# Side-chain swaps in a nanobody against an Acetobacteroides amino-acid N-acetyltransferase

The target, amino-acid N-acetyltransferase: MNISIDPVRPESIEEVKSLLAANNLPTADISDDAVLLFEARQSNEQVGTIGLEKYDGAGLIRSLAVKDGLKGLGIGEKLVNHLLDYCASEQVTELYLLTTTTEKYFEKFGFQQISRDMVSEEIRQTREFKDICPCSAVVMHKPL

The starting nanobody binder, numbered sequentially like the target: EVQLVESGGGLVQAGGSLRLSCVASGITSISKNMAWYRQPPGNERDWVATIIGRSGYYADSVKGRFTVSRDNAKNTLYLQMNSLEPEDTATYYCWDQKNSIWGQGTLVTVSS

Modelled complex:
Amino acid sequence: MNISIDPVRPESIEEVKSLLAANNLPTADISDDAVLLFEARQSNEQVGTIGLEKYDGAGLIRSLAVKDGLKGLGIGEKLVNHLLDYCASEQVTELYLLTTTTEKYFEKFGFQQISRDMVSEEIRQTREFKDICPCSAVVMHKPL
Amino acid sequence: EVQLVESGGGLVQAGGSLRLSCVASGITSISKNMAWYRQPPGNERDWVATIIGRSGYYADSVKGRFTVSRDNAKNTLYLQMNSLEPEDTATYYCWDQKNSIWGQGTLVTVSS
Repeated sequence: MNISIDPVRPESIEEVKSLLAANNLPTADISDDAVLLFEARQSNEQVGTIGLEKYDGAGLIRSLAVKDGLKGLGIGEKLVNHLLDYCASEQVTELYLLTTTTEKYFEKFGFQQISRDMVSEEIRQTREFKDICPCSAVVMHKPL
Repeated sequence: EVQLVESGGGLVQAGGSLRLSCVASGITSISKNMAWYRQPPGNERDWVATIIGRSGYYADSVKGRFTVSRDNAKNTLYLQMNSLEPEDTATYYCWDQKNSIWGQGTLVTVSS
């Protein structure tokens, strides 16, 4: 499977919104400068996305989505690994994410569940943490 | 008002090099996500390179020959173009994601 992963381009923004909406993920703030988005493409078809909010050495993973019908083919893994490589090159020292259903998935990448009390203040103040994800979401953390 | 101004274009012999600059004004900081596009004569605008933070991403046609970089203190984006080919002839534009704006463009002509 020949997948390219690159930053989302201006001409791809509406396609990204459609994919996120189809996966019940927020679309209102994805053009904010704090939100860095990557897209996966196969034969010029967008097949997935992943995002990062970067804050002073810490990062918050968000907006991970794979096109329906293409799940289970390793696209999500390629997106996560690309983001981990990007974070290493950008001197990000820890990553967070919020999930309601996929904590076992992220454990294979070295994430561990932590209590919300252990989250850095900067991450606790993000819109994703405070406003967008439900309070029942599990916080996952990975030191880099 | 936010403005992007490209410079550094010109006439260069095939195999030569040019360095393009894109200076942003009217903002406190340039976007984390900035890009170079090019429009060959009579054609649509094509993606060339994107920088996110310090990490560069490139179209296949320019990989290994072009390097994108930034100087945040000067609000400037750069494109170093080496091993230029006639097919690189185009007007080169910078783009800033945060402000959704394009620069005016700078013409690069590569002679055979």

All structures and outcomes here were computed rather than measured by experiment.

## 1. R54->V + Y57->N

In the binder's CDR2, R54 hydrogen-bonded to target S89 and E90, while Y57 lay against target P7, F38 and H82, hydrogen-bonding to the last. With both swaps, the target was predicted to be engaged far worse than by the starting design, which remained the incumbent. No reliable pose emerged. The shorter side chains may have been unable to reach these partners.

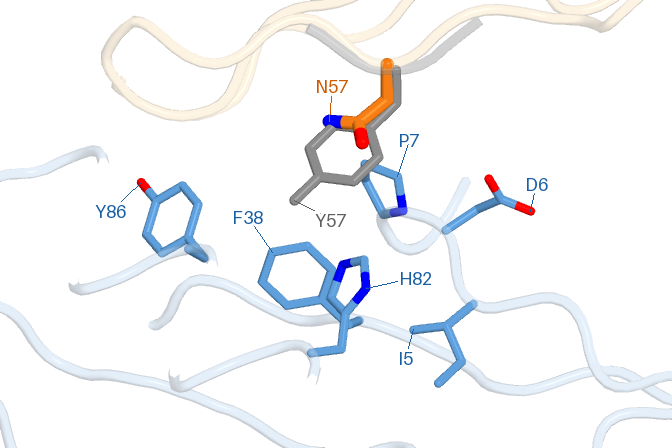
Y57->N near target P7, F38 and H82, with the old side chain gray, the new one orange and target residues blue. Only one of the repeated predictions is pictured each time, with dashes for its possible hydrogen bonds; the text goes by what most predictions agree on, which may be fewer bonds.

## 2. S55->T + Y57->I + K98->P

Besides Y57, this variant changed binder S55, which hydrogen-bonded to S89 and E90 on a target helix, and CDR3's K98, which rested on target D33. The swaps made the modelled binder far less sticky. It had no dependable pose, so the cause could not be located.

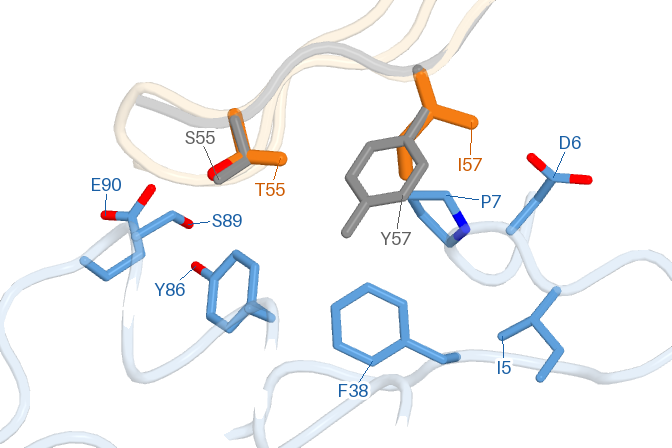
Y57->I and S55->T laid onto the earlier pose, near target F38, Y86, S89 and E90.

## 3. K32->R + I52->V

K32, in CDR1, touched target L36 and made a backbone hydrogen bond to target D33. I52, in CDR2, sat among target P7, L36, F38 and Y86. The model indicated a stronger interface, and this variant became the incumbent. R32 only grazed target D33, A34 and K54, while V52 kept P7, L36 and Y86. The thinner contacts did not explain the gain, though valine may have fitted the hydrophobic patch more comfortably.

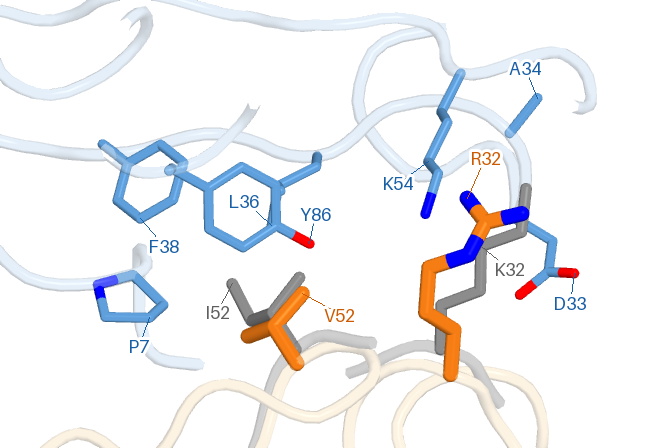
I52->V and K32->R near target P7, D33, L36 and Y86.

## 4. G53->K + Y57->M + W95->I

Binder G53 skimmed target Y86 and E90, Y57 now also reached target D6, and CDR3's W95 lay on target P10. The predicted effect on binding was strongly negative, with no trustworthy pose. Removing two aromatic rings, each a broad surface for a target proline, may have contributed.

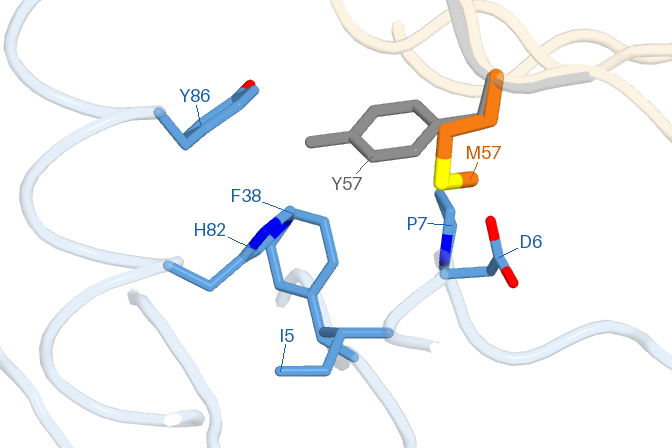
Y57->M laid onto the earlier pose, near target P7, F38 and H82.

## 5. S31->K + W95->Y

CDR1's S31 brushed target D33, and W95 covered target P10. The modelled variant engaged the target worse than the incumbent. K31 found no stable partner. Y95 still met P10, but binder S55 lost its hydrogen bonds to target E90, and framework Y37 its packing on target E11. The smaller ring may have seated the binder differently, though neither swap was tested alone.

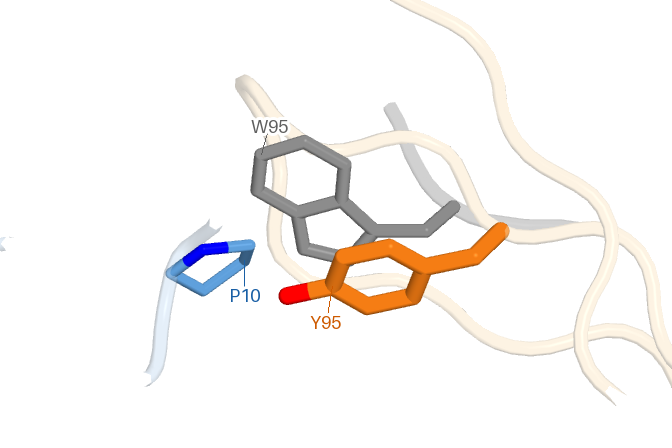
W95->Y beside target P10.

## 6. S31->R + R32->F + Y57->Q

Binder S31 and R32 lightly touched the target's D33 loop, while Y57 spanned target D6, P7, F38 and H82. These swaps rendered the binder far less sticky in the prediction, and no pose was credible. Glutamine can hydrogen-bond but lacks tyrosine's flat face, one possible cause among the swaps.

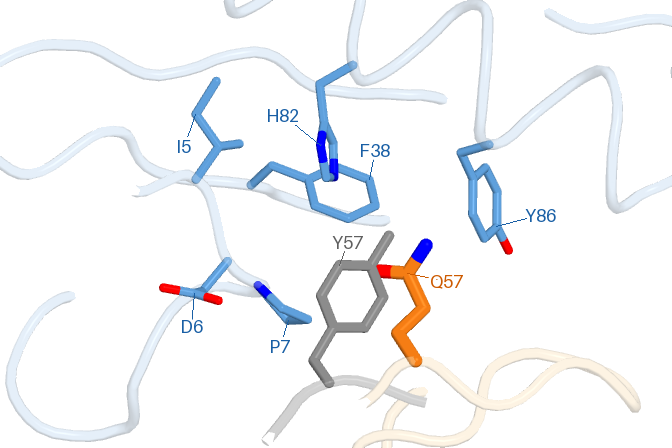
Y57->Q near target D6, P7, F38 and H82.

## 7. R32->L + S55->T

Binder R32 had only glancing contacts, whereas S55 touched target Y86 and hydrogen-bonded to S89 and E90. The model left the interface about as strong as before, and the incumbent stayed. L32 settled on target L36, and binder V52 gained a backbone hydrogen bond to target Y86. T55 reproduced serine's contacts, presumably because it retained the hydroxyl.

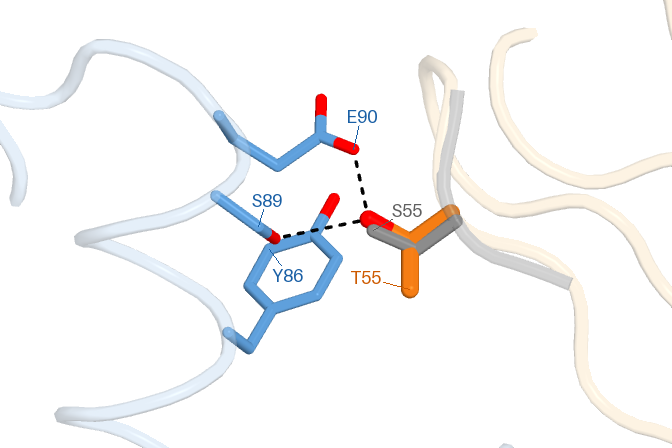
S55->T near target Y86, S89 and E90.

## 8. N33->Q

CDR1's N33 made only faint contact with target L36. The computed effect on binding was positive, and the swap was carried forward. Q33 hydrogen-bonded to the backbone of target V8. The extra methylene probably brought the amide within reach of the main chain.

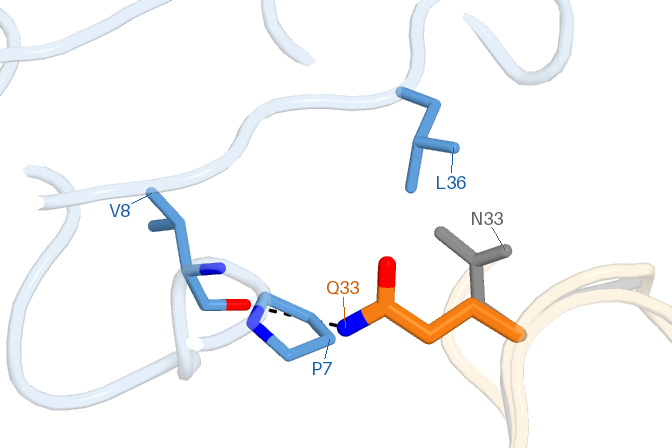
N33->Q near target P7, V8 and L36.

## 9. V52->I

This swap restored the starting residue where binder V52 met target P7, L36 and Y86. The target was predicted to be engaged far worse than by the incumbent. I52 added contact with target F38, while binder Y57 lost target D6. One extra carbon may have crowded the patch, which would also fit the third variant's result.

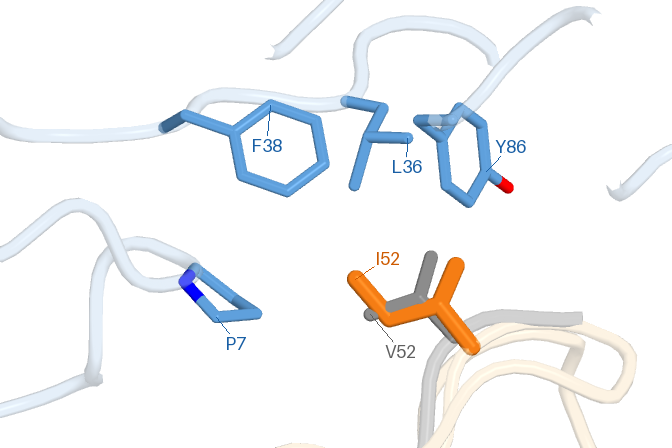
V52->I among target P7, L36, F38 and Y86.

## 10. Y57->P

Binder Y57 lay across target D6, P7, F38 and H82. Proline left the modelled binder about as sticky, and the incumbent was retained. The pose shifted, placing P57 on target L36, F38 and Y86. Binder R32 gained hydrogen bonds to target D33 and K54, while binder Q33 and Y37 lost theirs to target V8 and E11. Tyrosine was thus replaceable, apparently through a compensating arrangement.

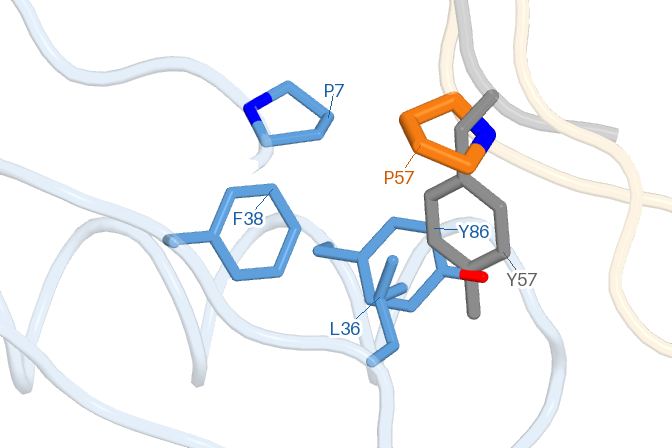
Y57->P near target L36, F38 and Y86, with the old binder laid onto the new pose.

## 11. S55->E + Y57->G

Binder S55 bonded to target S89 and E90, and Y57 to target H82. The model indicated a much weaker interface. In a shifted pose, E55 took over much of tyrosine's site, including the H82 hydrogen bond, while G57 scarcely reached target D6 and P7. A carboxylate probably suited neither the acidic E90 neighborhood nor this largely hydrophobic site.

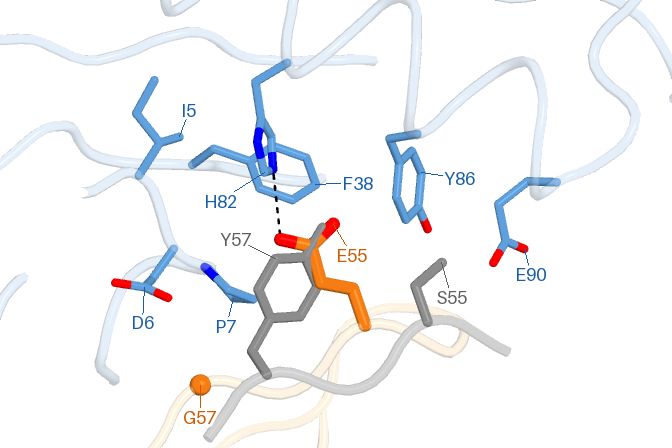
S55->E and Y57->G near target P7, F38, H82 and E90.

## 12. G53->V + S55->T

Binder G53 offered no side chain to nearby target Y86 and E90, while S55 hydrogen-bonded to that helix. The predicted effect on binding was positive, making this the incumbent. V53 packed against E90, and T55 preserved serine's bonds. Binder R32 gained hydrogen bonds to target D33 and K54, although binder R54 lost its bond to target S89. Valine plausibly filled a gap, but its contribution was not isolated.

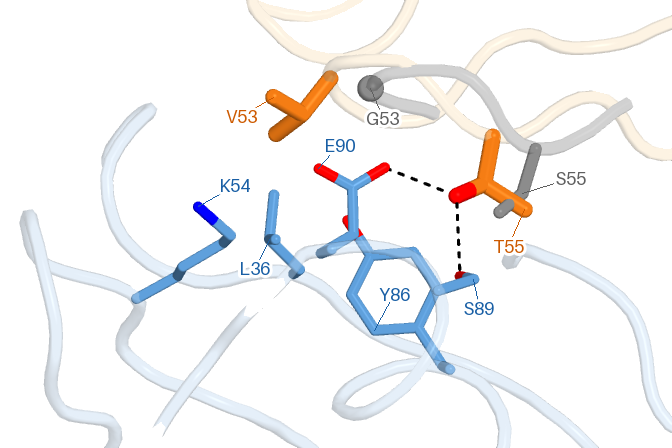
S55->T and G53->V near target L36, Y86, S89 and E90.

## 13. S31->P + K98->S

Binder S31 grazed target D33, and K98 leaned on it. The modelled variant engaged the target worse than the incumbent. P31 remained peripheral and S98 hydrogen-bonded to D33, but binder Q33 lost its bond to target V8, and binder Y37 and V52 left target P10 and F38. Removing a positive charge beside an aspartate may have cost more than the new bond supplied.

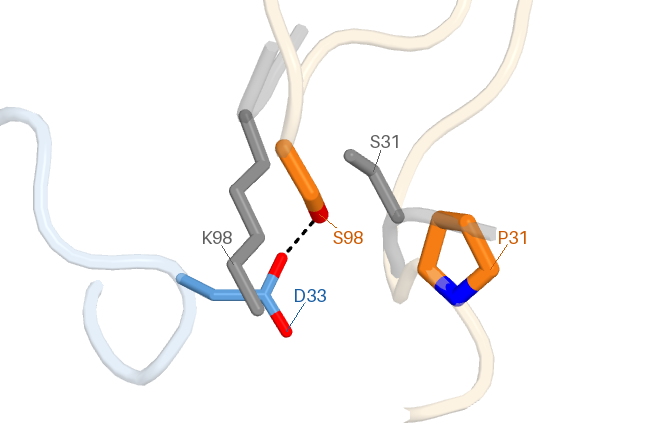
K98->S and S31->P beside target D33.

## 14. I30->L + S31->P + Q97->K

In the binder, CDR1's I30 had no lasting contact, S31 brushed target D33, and CDR3's Q97 just reached target V8. The swaps made the binder stickier in the prediction, and all were kept. L30 and P31 only skimmed D33, but K97 hydrogen-bonded to the backbone of target I30, S31, D32 and V35. Binder Q33 switched its bond to target L37, and Y57 lost its bond to target H82. Lysine's ammonium group suits a cluster of backbone carbonyls, making it a likely, though untested, source of the gain.

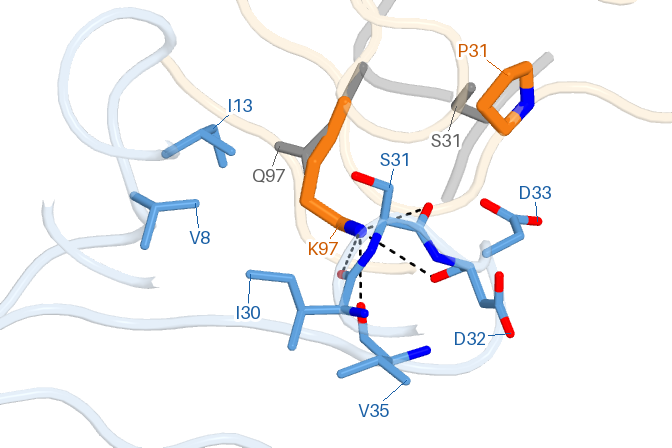
Q97->K and S31->P near target I30, S31, D32, D33 and V35.

## 15. Y57->D + K97->H

Binder Y57 rested on target P7, F38, H82 and Y86, while K97 held the target's loop backbone. The model indicated a greatly weakened interface, with no convincing pose. Either swap could have been responsible: aspartate brought charge to a hydrophobic surface, and histidine is shorter than lysine and usually neutral.

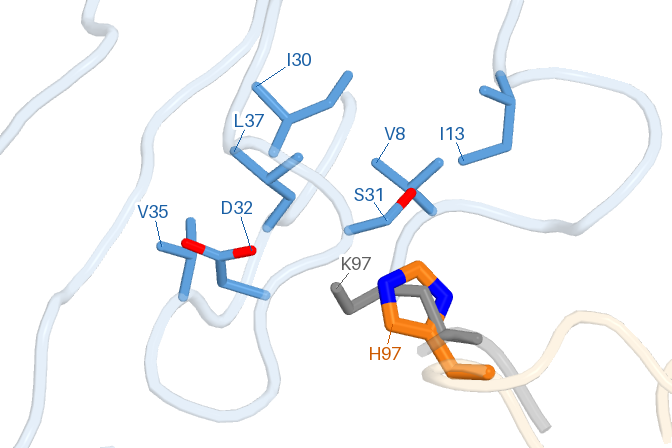
K97->H near target I30, S31, D32 and V35.

## 16. Q33->F + R54->S

Binder Q33 bonded to the backbone of target L37. Binder R54 formed a salt bridge with target E90 but lay near the like-charged target K54. The computed effect on binding was roughly neutral, and the incumbent stood. F33 packed on target P7, V8, L36 and L37, S54 hydrogen-bonded to E90, and binder K97 lost its bond to target S31. New packing and less repulsion may have offset the lost polar contacts.

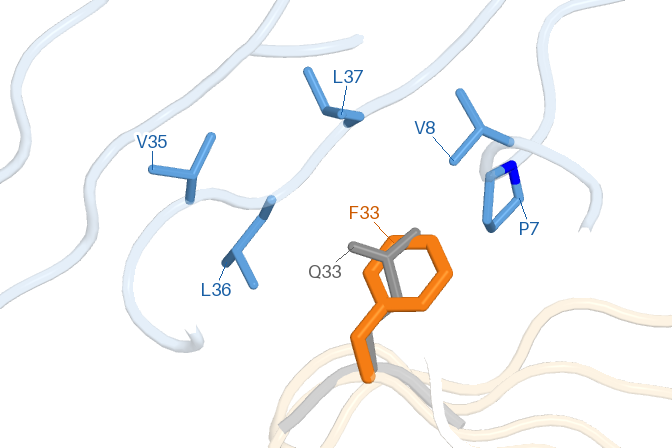
Q33->F near target P7, V8, L36 and L37.

## 17. T50->N + R54->P

CDR2's T50 touched target P7, and R54 held target E90 through both side chain and backbone. The target was predicted to be engaged far worse than by the incumbent. N50 still met P7, but P54 merely packed on E90, and binder V53 left target L36. Proline lacks both a charge and a backbone NH, which may explain the loss, although asparagine could have contributed.

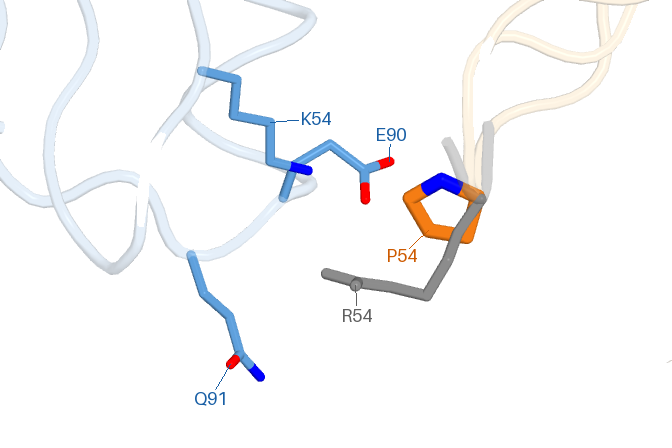
R54->P near target K54, E90 and Q91.

## The final design

Variant 14 was the best overall, with a confidently modelled interface and far better predicted binding than the start. It carried I30->L + S31->P + K32->R + N33->Q + I52->V + G53->V + S55->T + Q97->K.

Its sequence: EVQLVESGGGLVQAGGSLRLSCVASGITSLPRQMAWYRQPPGNERDWVATIVVRTGYYADSVKGRFTVSRDNAKNTLYLQMNSLEPEDTATYYCWDKKNSIWGQGTLVTVSS

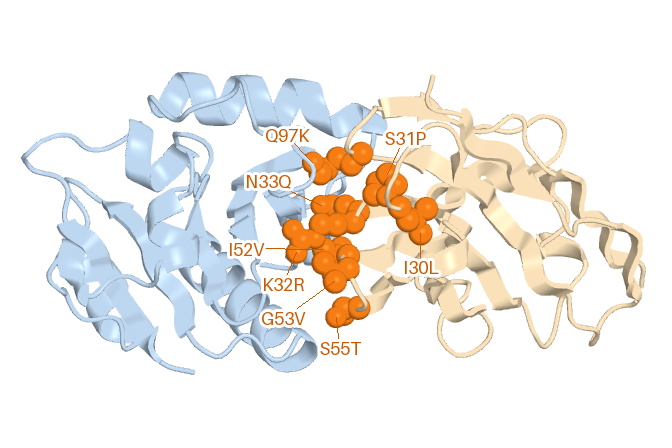
The final complex, with the target pale blue, the binder pale orange and side chains that differ from the start as orange spheres.

## What this target wants

On the target patch formed by P7, L36, F38 and Y86, the predictions favored compact hydrophobic residues: valine rather than isoleucine at binder position 52, with valine alongside at 53. Tyrosine at 57 covered the adjoining surface. Only proline matched it, in a shifted pose; every other replacement fared far worse, though always alongside other swaps.

Facing target S89 and E90, they favored a small hydroxyl residue at binder 55 and a hydrogen-bond donor at 54. Exposed target backbone suited long donors: arginine at binder 32, glutamine at 33 and lysine at 97, although variants with leucine at 32 or phenylalanine at 33 held level. The favored designs also kept binder W95 on target P10 and K98 beside target D33.

The predictions argued against extra bulk at binder 52 and, less certainly because the swaps came in groups, against acidic residues at 55 or 57 and proline at 54.